Designing a minibinder for a bacterial DUF2071 domain-containing protein

Target sequence: MLQLPVIEGTLDRRILLNYTLDPDYLKTFLPSPFKPRLYKGMGVGGVCMIRFAALRPKHAPAFLGINSENAAHRIAVEWEANGSKHEGVYIPKRSTASAFNYLAGGRFFPGVFQKSEFQVSEEGANYQLIIQPEGAKSSVVSFSGEVSPRHHADSVFPTLEEASEFFAKGAVGYSRSRNAKHFEGMELRLLEWRIEPMKVNGAAVELFENGEFFPKGTTKLDSAMLMRNLRHEWHRIPELPA

Starting binder: QRRRSRFSRAQRELLRAYLYNLSQNKSNQAVVAALAEIARDSGDFRAFLRKLSRRFGPRVAAALAAFLARA

The predicted pose of the binder on its target:
Amino acid sequence: MLQLPVIEGTLDRRILLNYTLDPDYLKTFLPSPFKPRLYKGMGVGGVCMIRFAALRPKHAPAFLGINSENAAHRIAVEWEANGSKHEGVYIPKRSTASAFNYLAGGRFFPGVFQKSEFQVSEEGANYQLIIQPEGAKSSVVSFSGEVSPRHHADSVFPTLEEASEFFAKGAVGYSRSRNAKHFEGMELRLLEWRIEPMKVNGAAVELFENGEFFPKGTTKLDSAMLMRNLRHEWHRIPELPA
Amino acid sequence: QRRRSRFSRAQRELLRAYLYNLSQNKSNQAVVAALAEIARDSGDFRAFLRKLSRRFGPRVAAALAAFLARA
Repeated sequence: MLQLPVIEGTLDRRILLNYTLDPDYLKTFLPSPFKPRLYKGMGVGGVCMIRFAALRPKHAPAFLGINSENAAHRIAVEWEANGSKHEGVYIPKRSTASAFNYLAGGRFFPGVFQKSEFQVSEEGANYQLIIQPEGAKSSVVSFSGEVSPRHHADSVFPTLEEASEFFAKGAVGYSRSRNAKHFEGMELRLLEWRIEPMKVNGAAVELFENGEFFPKGTTKLDSAMLMRNLRHEWHRIPELPA
Repeated sequence: QRRRSRFSRAQRELLRAYLYNLSQNKSNQAVVAALAEIARDSGDFRAFLRKLSRRFGPRVAAALAAFLARA
């Protein structure tokens, strides 16, 4: 039996909001078998904020496609499996505004979602997002930024091209299954890579900033990047034992 | 002895959420109405898929079966 078909759609808007993370605290945070994938000695993580458009099983008519706001906290990792080294992301948190995605998570799509409210403003080159779990008193992500002609000068990545090369290898993503006994996920395949730098005017990401897992001073806002209107596919990947 | 065959609770909830999500695009109103009508007129999931296939073709029925059958 075919378990999950290839899913296709459009990344209508994808923002990569990036942080550097102290590798020692990151090692403690990550579950086995994941280890930090470092860049210049620092861990790399962040939040990917995606508006999907027309998301549907591949070859299904476009009118069956759904639109939704979603986010994933993502940490660059590596692991060994079957005698080979692999690279990708570990996803400690997934958020969605969609009741369908919330109900389907761990069944239709890999990954358990937290149902969340998304406040989104997109005016010209300016983007604002606030993500708050339903019933929560505060947001878990807030972001304000704008499209920029220049990559952030203080980023650990000297150029947009070097950042792109690093993040392109993060196409495989794993999150813990609903029963916690394995990791599940999918591979993102972009039909083209087109990305723009963003200037961050303000950002707060609770996971990296509240002191629970990463003491103050052990995380740093690095950069943000924007993708628009890119066709993409999601492909199955093997589960990993936890 | 009759096997009871109908939508599971999970299938009904998932379909309702799917149709709601689809309806947020106003250009889908006619399609959403048609899918909802077929669901109301179907006594079980197999009847739903047969009616979908007749009205929209086998590709539409296969697409919806792929996600609803797993619920």

All structures and binding effects described here are predicted by computation rather than measured in a laboratory.

Step 1. What does Asn28Leu/Ala71Gln do to the starting binder? Result: Predicted binding is sharply reduced, and the starting design remains the incumbent. Binder Asn28, in helix 2, only grazes target Phe63, while Ala71, at the chain's end, has no stable contact. The edited binder cannot be placed reliably on the target, so contacts offer no explanation.

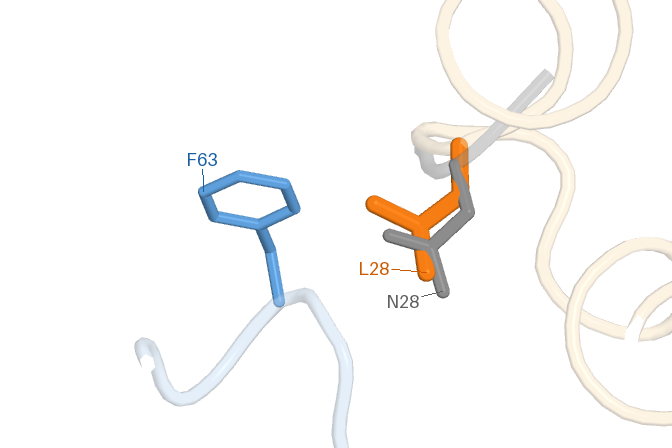
Asn28Leu near target Phe63, with the old side chain gray, the new one orange and target residues blue. Here and below, any dashes link polar atoms that lie close in one sampled model; the description keeps to bonds found in a majority of the models.

Step 2. How does the binder respond to Phe67Leu/Ala69Gly? Result: The modelled interaction gets stronger, and this design becomes the incumbent. In binder helix 4, Phe67 rests against target Phe100; Leu67 keeps that contact and adds target Pro57. Gly69, in the binder's tail, brushes target Phe108, where alanine had no lasting contact. Leucine may fit this nonpolar patch better than a rigid ring, or glycine may loosen the tail; their contributions cannot be separated.

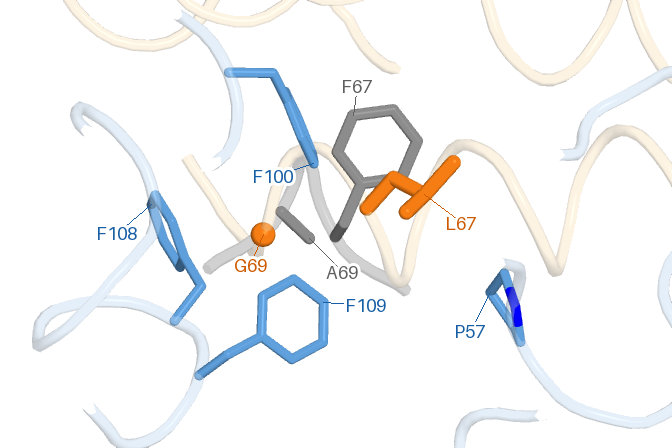
Phe67Leu/Ala69Gly with target Pro57, Phe100, Phe108 and Phe109.

Step 3. What happens with Asn21Asp in binder helix 1? Result: Predicted binding is improved, and the edit joins the incumbent. Asn21 lies against target Ile66 and hydrogen-bonds to target Ser98 and the Asn67 backbone. Asp21 keeps the Ile66 and Ser98 interactions, packs against Ser98 and Ala99, and trades the Asn67 bond for bonds to the backbone of Ala99 and Phe100. These residues begin a target helix, where exposed backbone NH groups suit a negatively charged acceptor. That probably explains the gain, which comes despite binder Arg59 losing its bond to the target His59 backbone.

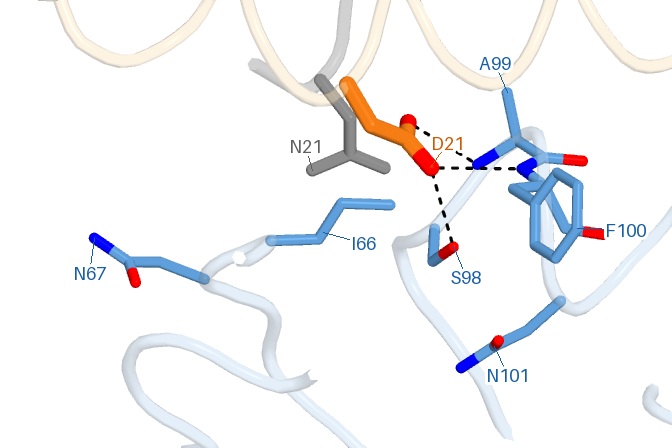
Asn21Asp with target Ile66, Asn67, Ser98, Ala99 and Phe100.

Step 4. Does Val32Ala, in binder helix 2, make a difference? Result: Predicted binding is essentially unchanged, and the incumbent stays. Neither side chain makes a persistent target contact, which plausibly explains the tolerance. Binder Leu22 picks up target Ile66, to no evident benefit.

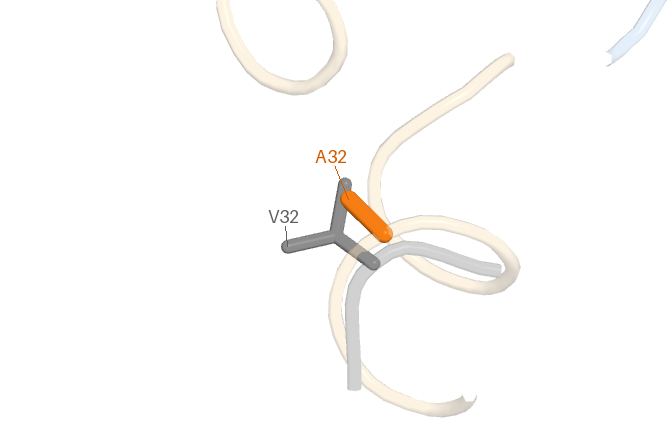
Val32Ala, with no target residue near enough to be drawn.

Step 5. What follows from Asp21Asn/Val31Leu? Result: The modelled interaction gets weaker, so neither edit is kept. Binder Asn21 returns to the target Asn67 backbone and gives up the bonds to Ala99 and Phe100. In helix 2, Leu31 contacts target Phe63 just as valine does. Since step 3 tests position 21 alone, losing aspartate is the likelier cause, though leucine may contribute.

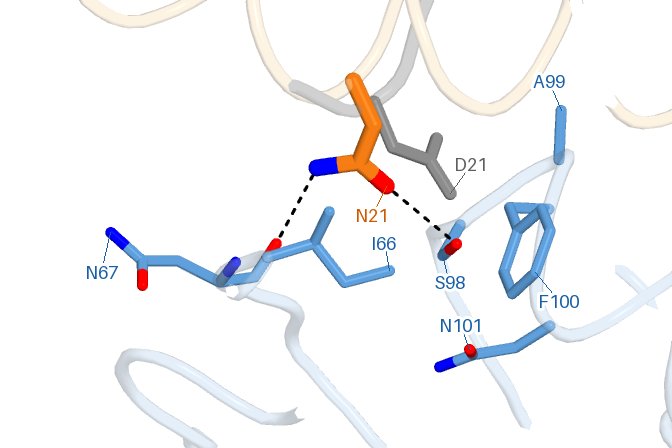
Asp21Asn with target Ile66, Asn67, Ser98, Ala99 and Phe100.

Step 6. How does Ala63Leu/Leu67Ile, within binder helix 4, fare? Result: There is a large drop in predicted binding, and the incumbent holds. Binder Ala63 lightly touches target Pro57, Ala60 and Leu64, whereas Leu63 presses against Pro57. Binder Ile67 retains target Phe100 but exchanges Pro57 for Leu4. Nearby, binder Val60 loses target Phe63 and binder Ala66 loses target Pro5. Extra bulk at 63 or isoleucine's branching close to the backbone may unseat the helix.

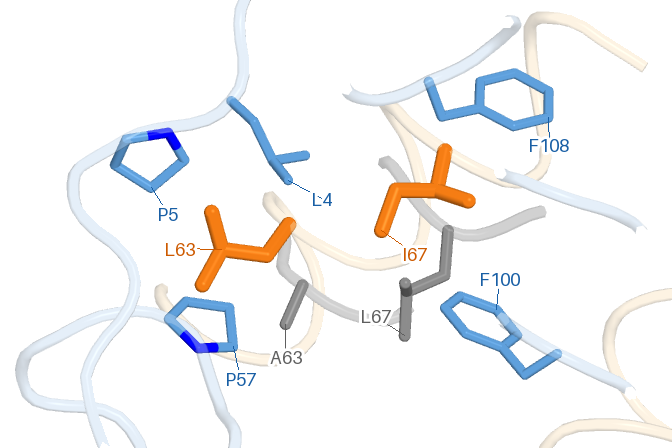
Ala63Leu/Leu67Ile with target Leu4, Pro5, Pro57 and Phe100, the old binder overlaid on the new pose.

Step 7. What is the effect of Asp21Ile/Leu64Gly? Result: The modelled interaction becomes much weaker, and both edits are dropped. Binder Ile21 lies against target Ile66 and Phe100, but its hydrocarbon side chain cannot make aspartate's hydrogen bonds. In binder helix 4, Gly64 gives up leucine's contact with target Leu64, and binder Leu67 also loses target Phe100. The missing bonds could be responsible, as could glycine's tendency to destabilize a helix.

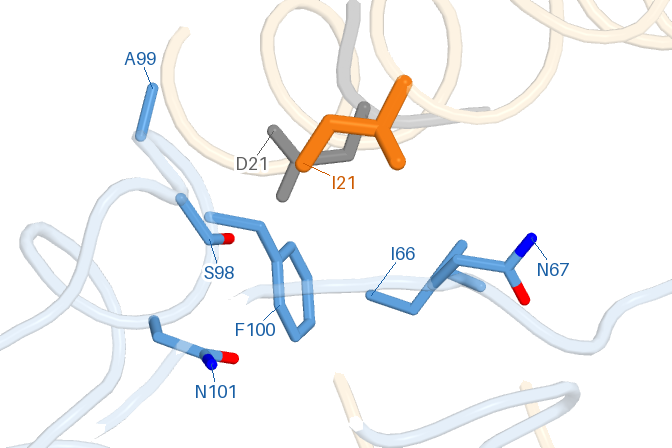
Asp21Ile with target Ile66, Ser98, Ala99 and Phe100.

Step 8. Where does Asn25Lys/Ala63Leu lead? Result: Predicted binding falls steeply, leaving the incumbent in place. Binder loop position 25 only skims target Asn67 with either side chain. Binder Leu63 now packs against target Pro57 and Ala60, while binder Val60 and Ala66 again lose target Phe63 and Pro5. The echo of step 6 suggests that leucine is too large here, although it is never tested alone.

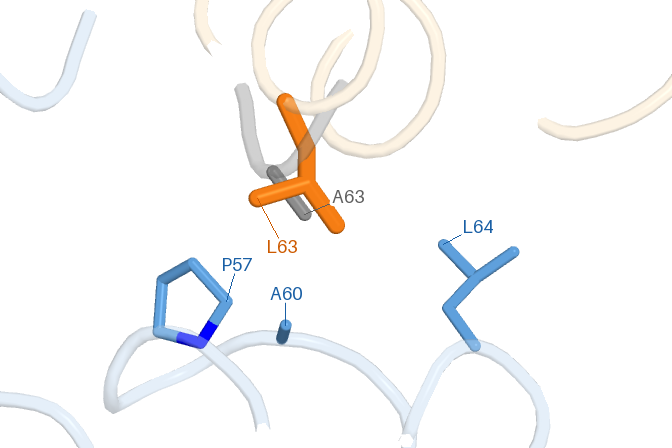
Ala63Leu with target Pro57, Ala60 and Leu64.

Step 9. What about Glu13Thr/Leu22Phe in binder helix 1? Result: Predicted binding is reduced, and the pair is not carried forward. Binder position 13 stays in marginal contact with target Leu103. Binder Leu22 rests on target Leu64, and the larger Phe22 reaches Phe63 and Ile66 too. These broader contacts do not explain the decline; the ring may fit awkwardly, or threonine may favor the helix less than glutamate does.

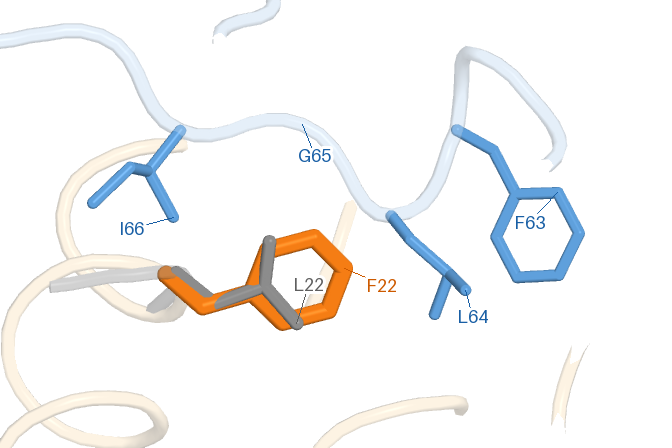
Leu22Phe with target Phe63, Leu64, Gly65 and Ile66.

Step 10. What does Asp21Tyr do on its own? Result: The modelled interaction gets far weaker, so the incumbent keeps aspartate. Binder Tyr21 touches target Ile66 and bonds to the Asn67 backbone, but the bonds to Ser98, Ala99 and Phe100 disappear. Binder Ala17 also loses target Ala99 and Phe100. A bulky, neutral ring seems unable to replace the compact carboxylate and may push its own helix away.

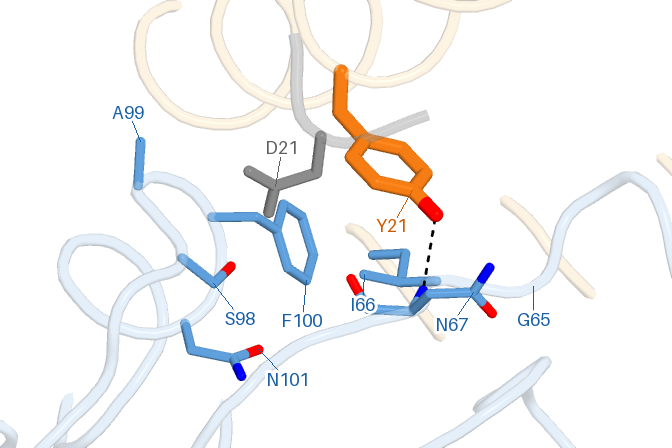
Asp21Tyr with target Ile66, Asn67, Ser98, Ala99 and Phe100.

Step 11. How does Leu35Met, in binder helix 2, compare? Result: The modelled interaction stays about the same, and the edit is not adopted. Leucine grazes target Leu64, and methionine grazes both Leu64 and Phe63. Swapping similar nonpolar side chains at the rim of the interface apparently matters little.

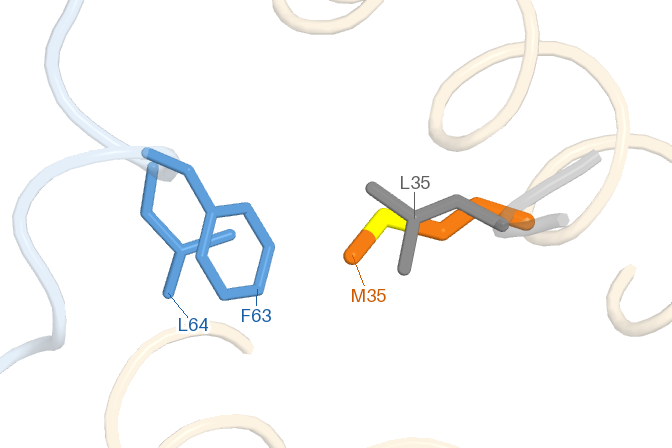
Leu35Met with target Phe63 and Leu64.

Step 12. What comes of Leu64Ile/Leu68Val in binder helix 4? Result: Predicted binding is improved, making this the new incumbent. Ile64 loses leucine's contact with target Leu64, and position 68 has no stable target contact before or after. The gains lie elsewhere: binder Arg59 packs against target Pro61, and binder Arg70 hydrogen-bonds to the backbones of target Leu2 and Phe108. The edits may reposition the helix and tail indirectly, but neither can be credited alone.

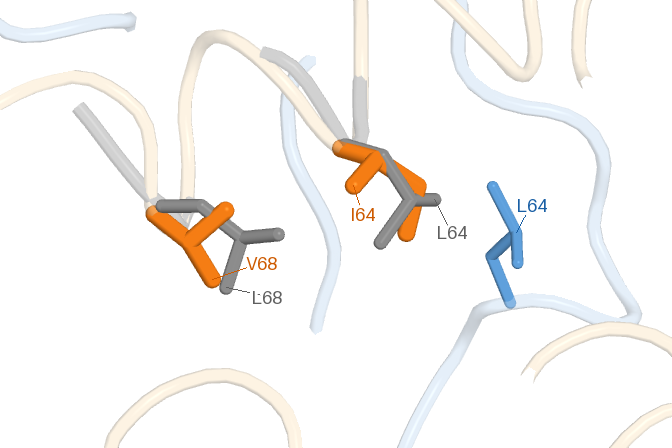
Leu64Ile/Leu68Val with target Leu64.

Step 13. How does the binder take Leu22Gln/Arg70Tyr? Result: A large loss of predicted binding follows, and the incumbent stands. Binder Gln22 replaces nonpolar contact with target Leu64 by hydrogen bonds to the backbone of target Phe63, Leu64 and Gly65. In the binder's tail, Tyr70 merely brushes target Gln3 and Phe108, losing arginine's bonds and its packing against Leu2. Binder Tyr18 also loses its packing against target Leu64. The new bonds may not repay the cost of burying a polar group, or the lost tail anchor may dominate.

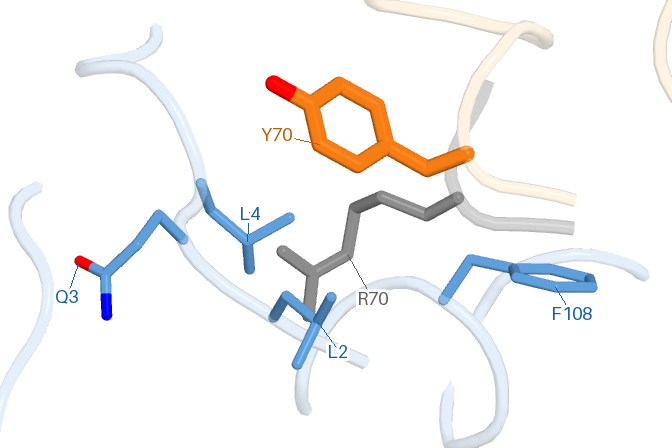
Arg70Tyr with target Leu2, Gln3, Leu4 and Phe108.

Step 14. What happens with Asp21Asn/Arg70Asp? Result: The modelled interaction weakens, and neither edit is retained. Binder Asn21 again forfeits the bonds to target Ala99 and Phe100. Binder Asp70 only skims target Arg107, despite their opposite charges, and cannot donate hydrogen bonds to backbone carbonyls as arginine can. Position 21 alone could account for the decline, so the cost of losing Arg70 remains uncertain.

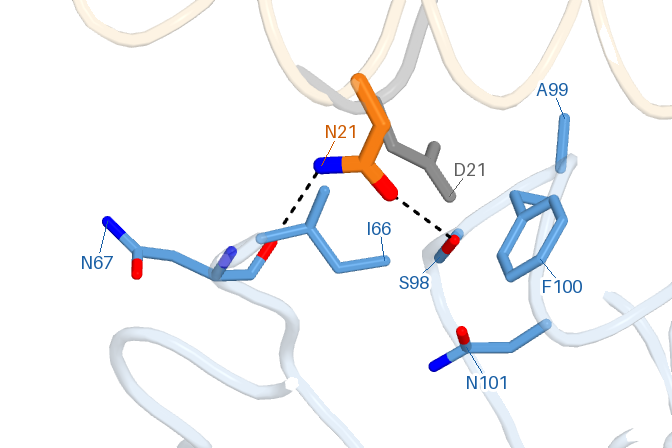
Asp21Asn with target Ile66, Asn67, Ser98, Ala99 and Phe100.

Step 15. What does Ala17Trp/Leu67Gly bring? Result: Predicted binding is greatly reduced, and the incumbent is retained. In binder helix 1, Trp17 adds target Leu103 to alanine's contact with Ala99, but binder Asp21 loses its bond and packing with Ala99. Binder Gly67 gives up target Pro57 and Phe100 and only grazes Phe108. Tryptophan may crowd the aspartate site, while glycine probably leaves a nonpolar gap; either could drive the loss.

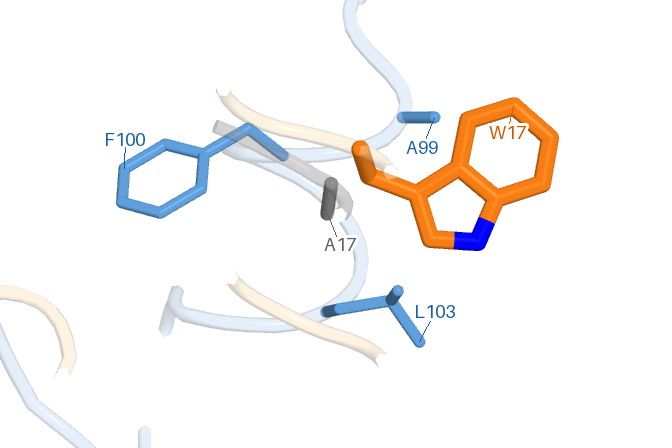
Ala17Trp with target Ala99, Phe100 and Leu103.

The best design overall is the incumbent from step 12, carrying Asn21Asp/Leu64Ile/Phe67Leu/Leu68Val/Ala69Gly. Its predicted binding is far stronger than the starting binder's, and its interface is modelled with confidence.

Final binder: QRRRSRFSRAQRELLRAYLYDLSQNKSNQAVVAALAEIARDSGDFRAFLRKLSRRFGPRVAAAIAALVGRA

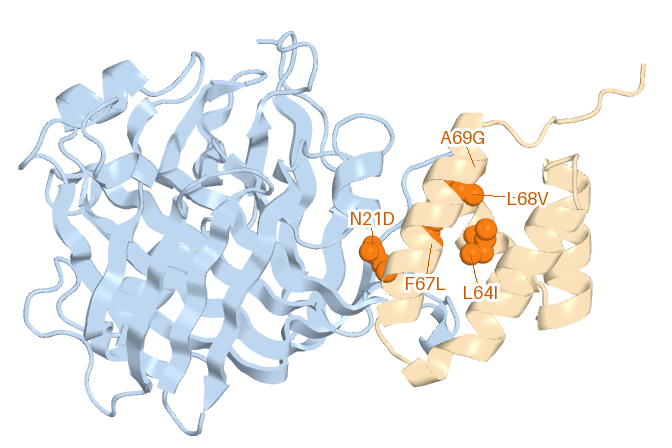
The whole final complex, with the target pale blue, the binder pale orange and side chains that differ from the start as orange spheres.

What does this target want from a binder? The predictions most clearly favor aspartate at binder position 21, bonding to target Ser98 and the backbone of Ala99 and Phe100. Around it, they favor nonpolar coverage: binder Leu14 on target Phe100, Leu103, Ala104 and Phe108; binder Tyr18 on target Leu64, Ile66 and Phe100, with a bond to the Leu64 backbone; and binder Val31 and Val60 on the target's Pro61 to Leu64 stretch. Of these, Leu14, Tyr18 and Val60 are never varied, so their roles rest on contacts alone.

Paired edits suggest, less firmly, leucine at binder positions 22 and 67, small side chains at 17 and 63, Ile64 together with Val68, and a long hydrogen-bond donor such as arginine at 70. The predictions argue against replacing Asp21, adding bulk where the binder's helices lie close to the target, and putting glycine at binder position 64 or 67.